# Editing an antibody Fv against YusF

The target was the uncharacterized protein YusF from Bacillus subtilis.

Target sequence: MLAVNFTAFFYNLNISNLTRQVNKMKMDELEKVMIVEGKSDKEKIESVLNEPMRIICTNGTISQLRLEELADELYDKDVYILVDADESGEKLRKQLKREFNEACHLHVDRAYKEVAAAPRHHIASVLLRANLNVHTIFLERKSRGV

Starting Fv, numbered sequentially along each chain: VH: QVQLQESGPGLVKPSETLSLTCTVSGFSVSDYDWHWVRQAPGKGLEWLGVITYKGNTYYNTPFTSRLTISVDTSKNQFSLKLSSVTAADTAVYYCARSGNTGSLHWGQGTLVTVSS VL: EIVLTQSPDFQSVTPKEKVTITCRASQSVYGDLHWYQQKPDQSPKLLIKHASTLQSGIPSRFSGSGSGTDFTLTINSLEAEDAATYYCQQGEEVPWTFGQGTKLEIK

Structure prediction before any mutation:
């Protein structure tokens, strides 16, 4: 129940502060969450995605405590997992799979080894196959306007 | 805000190894991908290579046998070594961080002259 | 390797005029094309990322367009401080590559 922003209060309620609070609440309420390894992976994916998504970085190895905290936080969310196509990434995927057994698993082509090295058009195709919206500038351009 | 500062010798003799360090502030070197780019005097920009946050390196083809990029997490730095240099390796060397899209955020640049 | 070809190599321009610089890629770079301004004795400065996204602090007279193989940087009303060399760069695949540069001078 958002209280009415009272015009009589002149506070503007720090309209900037209220906007930040509403935006924070919207981020926490996002239905879709993606788990990735590093900040550069997060930035690449954010540049390609064209829909709301909370992206969480594990920053390498994840402790069992942190993993359990995430599981408690995300139990009612649509979880997506996108990690590198190398040995360390697959170990992390196995850890995450134990706690997020219904998560959607996304895979980068092994030829690229890691998300950071994969072309953005490849990331776009991976996200599309999971029914996520992407910026069309990263999709193959059609000469017929289809 | 984010600052990238190259350091190292400005003069290197032919056949020796050019060695540069980039000191990173504002970001952890472990969180991002780090590049080296150079520019010969009066010439264009040449991408040398990248080290990813996981320590994997990708080098431009002409440099695969001579170039080493590495990270020192304890000093929040990354480094370039280019072996067997010649006068053709004289250039301004830039370190850079990858942006979110394949764009670069550049350091200040340092001139390295290869001369007897 | 993706080759980027800029046009023109050099242009002498009167202030207030519109300037157009093109960048053509030898194969599709999709939207992974970026523009930099470099003034003498300075490092390159990112102007536009992803073909058209203007970076914070860059004057609105700069704009970019294109996708795939053909890209354009436009300066709608040239200012004296815009005299510089401009580069396009692709981040679609390694090795990352740059255009040869376009030098703008003020008449």
């Amino acid at each position: 129940m958002l209280a009415v922003n009272f015009t009589a209060f002149f506070y503007n309620l720090n309209i900037s502060n209220l906007t930040r609070q509403v935006n924070k609440m919207k981020m926490d309420e996002l239905e879709k969450v993606m788990i990735v390894e590093g900040k550069s992976d997060k930035e690449k994916i954010e540049s390609v995605l064209n829909e709301p998504m909370r992206i969480i970085c594990t920053n390498g190895t994840i402790s069992q405590l942190r993993l359990e905290e995430l599981a408690d936080e995300l139990y009612d969310k649509d979880v997506y997992i996108l990690v590198d196509a190398d040995e360390s990434g697959e170990k992390l995927r196995k850890q995450l799979k134990r706690e997020f057994n219904e998560a959607c698993h996304l895979h980068v082509d092994r030829a690229y080894k890691e998300v950071a090295a994969a072309p953005r058009h490849h990331i776009a195709s991976v996200l599309l196959r999971a029914n996520l919206n992407v910026h069309t500038i990263f999709l193959e351009r059609k000469s017929r306007g289809v | 805000q984010v600052q990238l500062q190259e350091s190292g010798p400005g003069l290197v003799k032919p056949s020796e190894t050019l060695s540069l360090t980039c000191t990173v502030s504002g970001f952890s070197v472990s969180d991002y991908d780090w590049h080296w780019v150079r520019q010969a005097p009066g010439k264009g920009l040449e991408w040398l290579g990248v080290i990813t946050y996981k320590g994997n390196t990708y080098y431009n083809t002409p440099f695969t046998s001579r170039l080493t990029i590495s990270v020192d997490t304890s000093k929040n730095q990354f480094s370039l070594k280019l072996s067997s240099v010649t006068a053709a390796d004289t250039a301004v060397y830039y370190c850079a961080r990858s942006g979110n899209t394949g764009s670069l955020h550049w350091g200040q640049g340092t001139l390295v002259t290869v001369s007897s | 390797e993706i080759v980027l070809t800029q046009s023109p190599d050099f242009q002498s321009v009167t202030p207030k005029e519109k300037v157009t610089i093109t960048c053509r890629a030898s194969q599709s770079v999709y939207g992974d094309l970026h523009w930099y301004q470099q003034k003498p004795d300075q490092s390159p400065k990112l102007l536009i990322k992803h073909a058209s996204t203007l970076q914070s602090g860059i004057p609105s007279r700069f704009s970019g367009s294109g996708s795939g193989t053909d890209f354009t940087l436009t300066i709608n009303s040239l200012e004296a401080e815009d005299a510089a060399t401009y580069y396009c760069q692709q981040g679609e695949e390694v090795p990352w590559t740059f255009g040869q540069g376009t030098k703008l001078e003020i008449k």

All structures and outcomes here were predicted by a model, and none was measured experimentally.

## Mutant 1

Light H50->V replaced a CDR-L2 histidine with a small hydrophobic residue. The starting design, the first reference, had no reliable pose from which to read contacts. The mutant was predicted to underperform the reference and was dropped. Its pose was also uncertain, leaving the result unexplained.

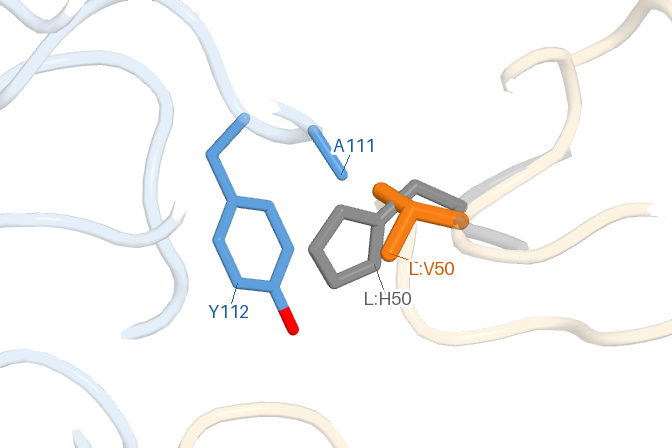
Light H50->V near target A111 and Y112, with the old binder overlaid on the new pose, the old side chain gray, the new one orange and target residues blue. Throughout, dashed lines are the polar contacts of just the one model drawn; the discussion ignores those that don't recur across predictions.

## Mutant 2

Heavy Y58->E put an acid in place of a CDR-H2 aromatic whose contacts were unknown. Predicted binding was impaired, and the reference stayed. Again, no dependable pose emerged to suggest why.

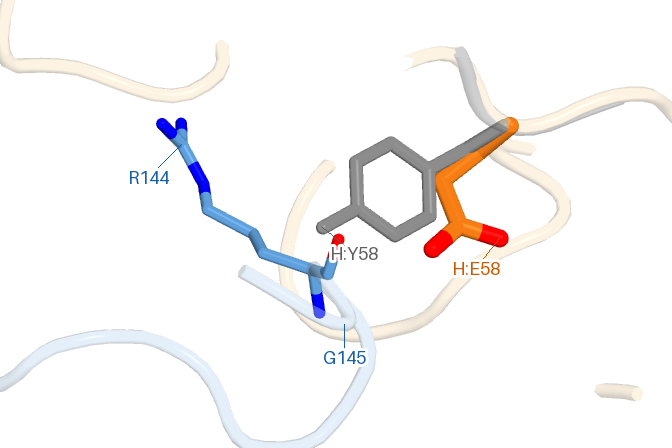
Heavy Y58->E near target R144 and G145, with the old binder overlaid on the new pose.

## Mutant 3

Heavy D33->E lengthened a CDR-H1 acid, also without assignable contacts, by one methylene. With this edit in the sequence, predicted affinity was far higher, and the mutant became the reference. The Fv now took a confident pose, with heavy E33 hydrogen-bonding to target S40 and packing against target A116. The extra reach probably let one side chain engage both helical positions.

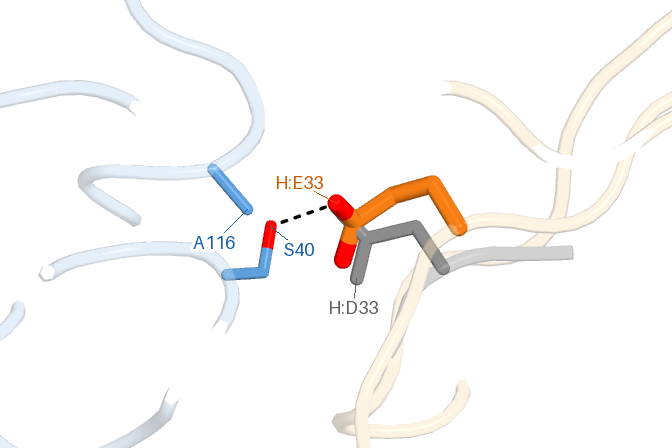
Heavy D33->E with target S40 and A116.

## Mutant 4

Heavy G99->T added a side chain to a CDR-H3 glycine that grazed target E43. The Fv was predicted to stick more tightly, and the edit was kept. Heavy T99 only brushed target R120, while light E92 gained packing against target P119 and heavy Y53 lost its packing against target S40. The benefit may have been indirect, with the branched threonine restricting the loop's flexibility.

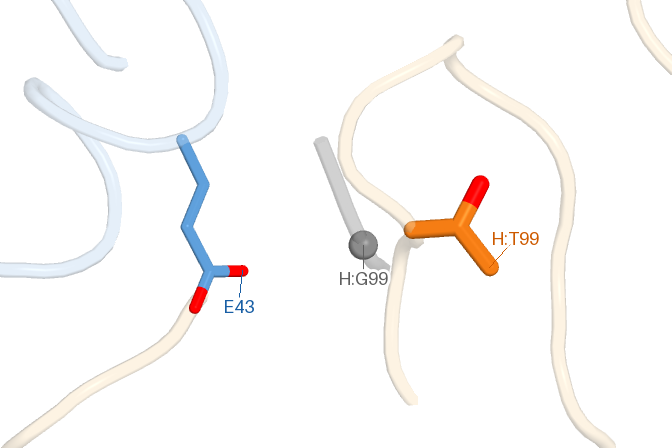
Heavy G99->T with target E43.

## Mutant 5

Light E92->D shortened a CDR-L3 acid that rested against target P119 and H121 and hydrogen-bonded to that histidine's backbone and side chain. The mutant outperformed the reference in the prediction and replaced it.

Light D92 only skimmed target P119, R120 and H121. However, heavy T101 and light D32 now packed against target R120, and light H50 hydrogen-bonded to it. Heavy N100 lost its backbone hydrogen bonds to target S47 and R120, and light Y30 its packing against target L139. A closer fit around the arginine plausibly outweighed these losses.

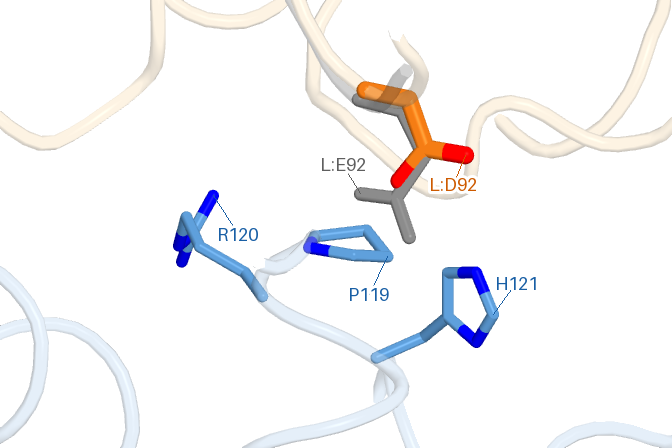
Light E92->D with target P119, R120 and H121.

## Mutant 6

Heavy D31->S removed a CDR-H1 acid that packed against target K39, formed a salt bridge with it, and shared a backbone-to-backbone hydrogen bond with target S40. Modelled binding was impaired, and the edit was discarded.

Serine kept the packing and backbone bond but not the salt bridge. Elsewhere, hydrogen bonds formed to target S47 and E140, but heavy Y53 lost its bond to target G38, light E93 its bond to target H121, and heavy Y58 its packing against target E114. With so much shifting, the missing charge was not necessarily the cause.

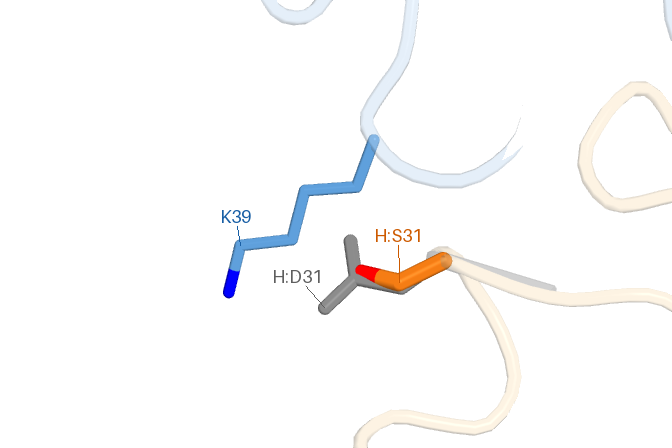
Heavy D31->S with target K39.

## Mutant 7

Heavy Y53->N changed a CDR-H2 tyrosine that lay against target G38, D41 and A116, hydrogen-bonding to the glycine's backbone and to the aspartate. With asparagine in place, computed affinity was far lower, and the reference stood. No reliable pose remained. The short amide probably could not supply the ring's packing surface or the hydroxyl's reach.

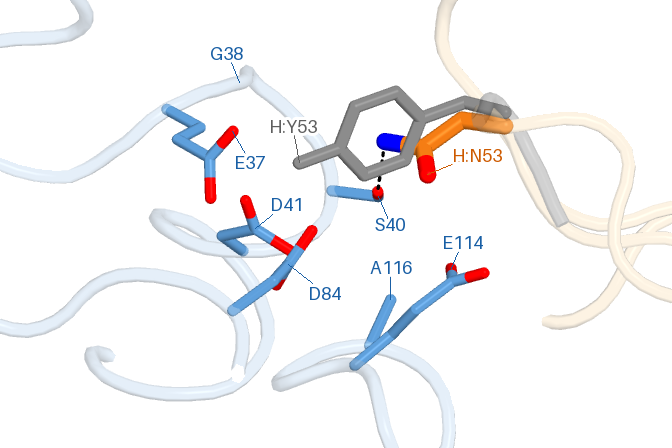
Heavy Y53->N with target residues including G38, D41 and A116.

## Mutant 8

Heavy E33->P replaced the glutamate that hydrogen-bonded to target S40 and packed against target A116. Put simply, the Fv was expected to hold on far less tightly, and the edit was dropped. The mutant could not be placed with confidence. Proline lacks a hydrogen-bonding side chain and may also have distorted CDR-H1.

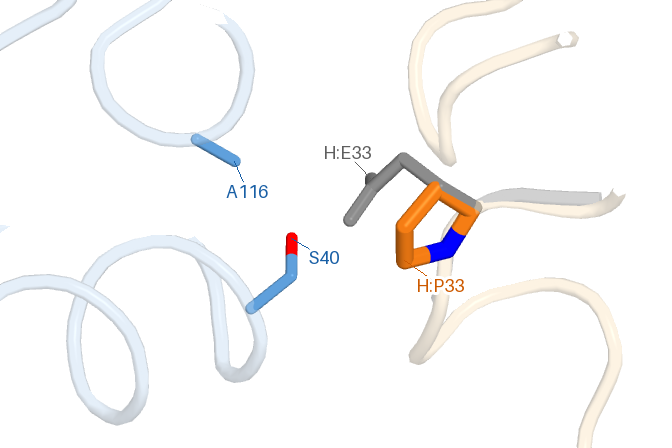
Heavy E33->P with target S40 and A116.

## Mutant 9

Heavy N56->P changed a CDR-H2 asparagine that packed against target E114 and hydrogen-bonded to it. The mutant was predicted to fall far short of the reference and was set aside. Its pose was uncertain. Losing a hydrogen-bond donor while constraining the backbone likely disrupted the loop's fit.

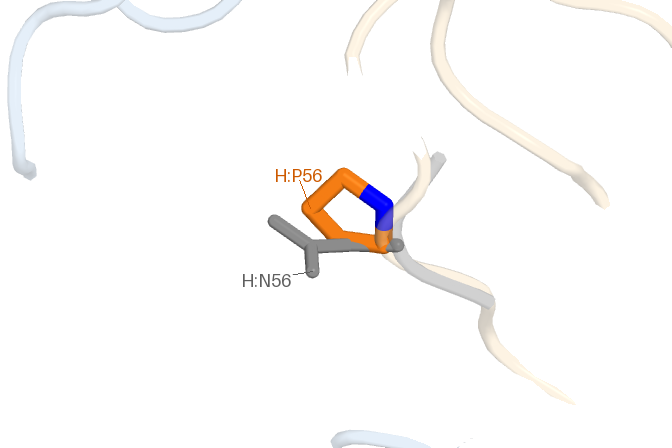
Heavy N56->P, with the old binder overlaid on the new pose and no target residue close enough to draw.

## Mutant 10

Heavy D31->Q put a neutral amide where aspartate had paired with target K39 and made a backbone hydrogen bond with target S40. Predicted binding was roughly preserved, and the reference was unchanged.

Like serine, glutamine kept the lysine packing and backbone bond without the salt bridge. Heavy N100 regained backbone bonds to target S47 and R120, and light Y30 its packing against target L139, while some packing against target S47 and R120 was lost. The salt bridge therefore seemed dispensable, although the local contacts did not explain why glutamine fared better than serine.

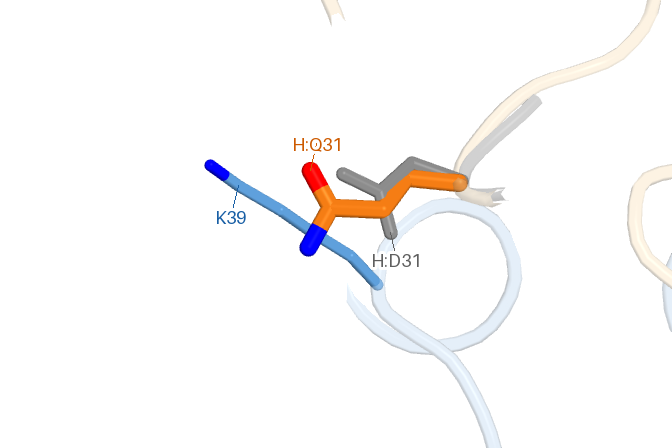
Heavy D31->Q with target K39.

## Mutant 11

Heavy E33->D restored the starting residue where glutamate contacted target S40 and A116. Once aspartate was back, predicted affinity was lower, so glutamate stayed.

Heavy D33 still hydrogen-bonded to target S40, but neither it nor heavy Y53 packed against target A116. Some packing against target K39 and E114 also disappeared, despite new contacts elsewhere with target K39, S40 and S47. Since the charge was unchanged, side-chain length probably made the difference.

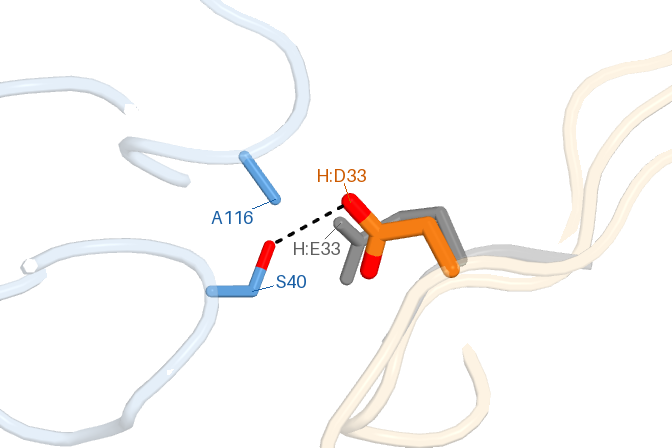
Heavy E33->D with target S40 and A116.

## Mutant 12

Heavy N100->Y enlarged a CDR-H3 residue that sat against target E43 and S47. The Fv was predicted to stick far less tightly, and the edit was not kept. No trustworthy pose was found. The ring may have been too bulky for a position so close to the target helix.

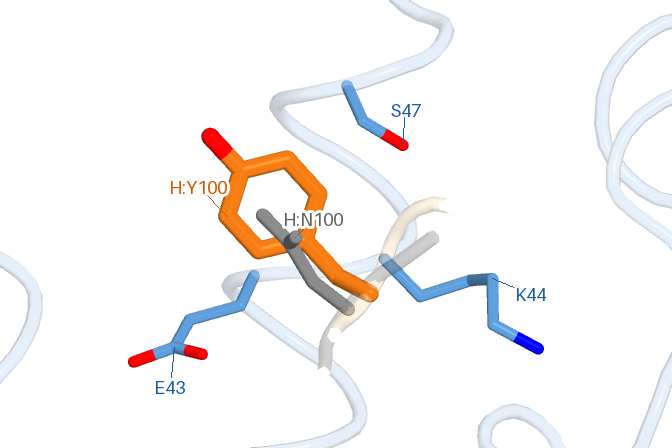
Heavy N100->Y with target E43, K44 and S47.

## Mutant 13

Heavy K54->R exchanged one basic residue for another in CDR-H2. The lysine formed salt bridges with target E37, D84 and D86, packed against target D84 and hydrogen-bonded to target S88. The mutant underperformed the reference by a large predicted margin and was discarded. Its pose was unreliable despite the conserved charge, suggesting that the acidic cluster suited a compact ammonium group better than a broad guanidinium.

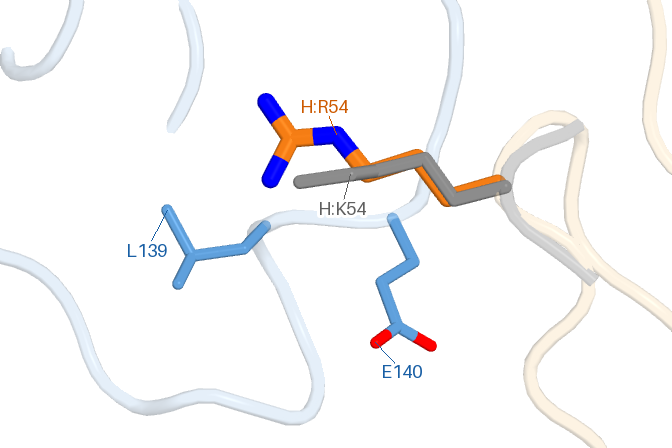
Heavy K54->R near target L139 and E140, with the old binder overlaid on the new pose.

## Mutant 14

Heavy K54->H replaced the same lysine, the partner of target E37, D84, D86 and S88. Computed binding was severely impaired, and lysine was retained. The model gave no dependable placement. Histidine, shorter and mostly neutral, likely offered neither the reach nor the charge for these acids.

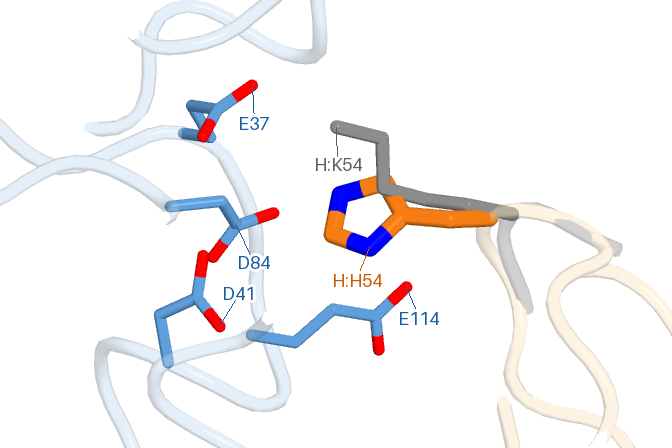
Heavy K54->H with target E37, D41, D84 and E114.

## Mutant 15

Light D32->Q neutralized and lengthened a CDR-L1 residue that packed against target R120 and formed a salt bridge with it. With glutamine there, expected affinity was far lower, and the reference stood. The pose became uncertain. This charge pair may have anchored the light chain, although the edit did not separate charge from size.

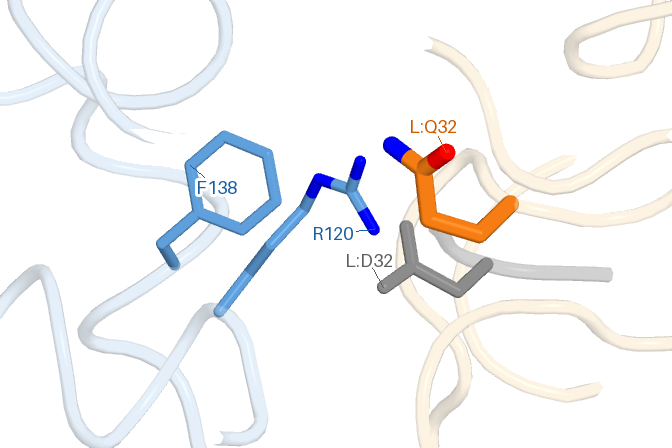
Light D32->Q with target R120 and F138.

## Best design

The best design was mutant 5, carrying heavy D33->E + heavy G99->T + light E92->D. It was predicted to bind far better than the start, with a confidently modelled interface.

Final sequence: VH: QVQLQESGPGLVKPSETLSLTCTVSGFSVSDYEWHWVRQAPGKGLEWLGVITYKGNTYYNTPFTSRLTISVDTSKNQFSLKLSSVTAADTAVYYCARSTNTGSLHWGQGTLVTVSS VL: EIVLTQSPDFQSVTPKEKVTITCRASQSVYGDLHWYQQKPDQSPKLLIKHASTLQSGIPSRFSGSGSGTDFTLTINSLEAEDAATYYCQQGDEVPWTFGQGTKLEIK

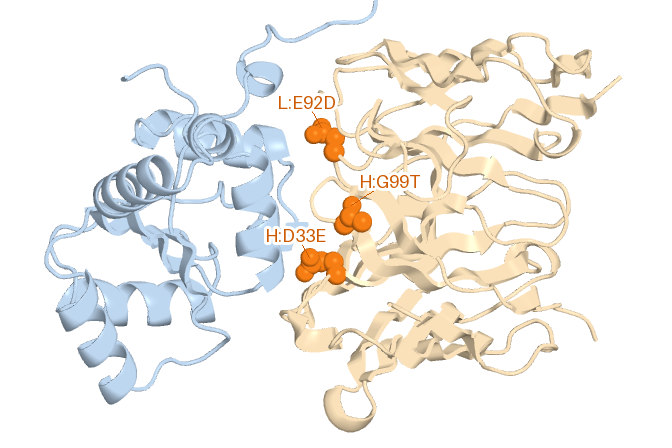
The final complex, with the target pale blue, the binder pale orange and side chains differing from the start as orange spheres.

## What YusF wanted from a binder

The predictions favored a CDR-H2 matched to the target's acids: lysine at heavy 54 for target E37, D84 and D86, tyrosine at heavy 53 for target G38, D41 and A116, and asparagine at heavy 56 for target E114. Heavy T52 and Y58 also hydrogen-bonded to that glutamate, though neither was varied in this pose.

They also favored glutamate at heavy 33, long enough to span target S40 and A116, and aspartate at light 32 facing target R120. Threonine at heavy 99 and the shorter acid at light 92 appeared to help indirectly. Heavy 31 accepted aspartate or glutamine but did less well with serine.

The predictions argued most strongly against proline at heavy 33 or 56, a bulky ring at heavy 100, an amide at heavy 53 or light 32, and histidine or even arginine at heavy 54.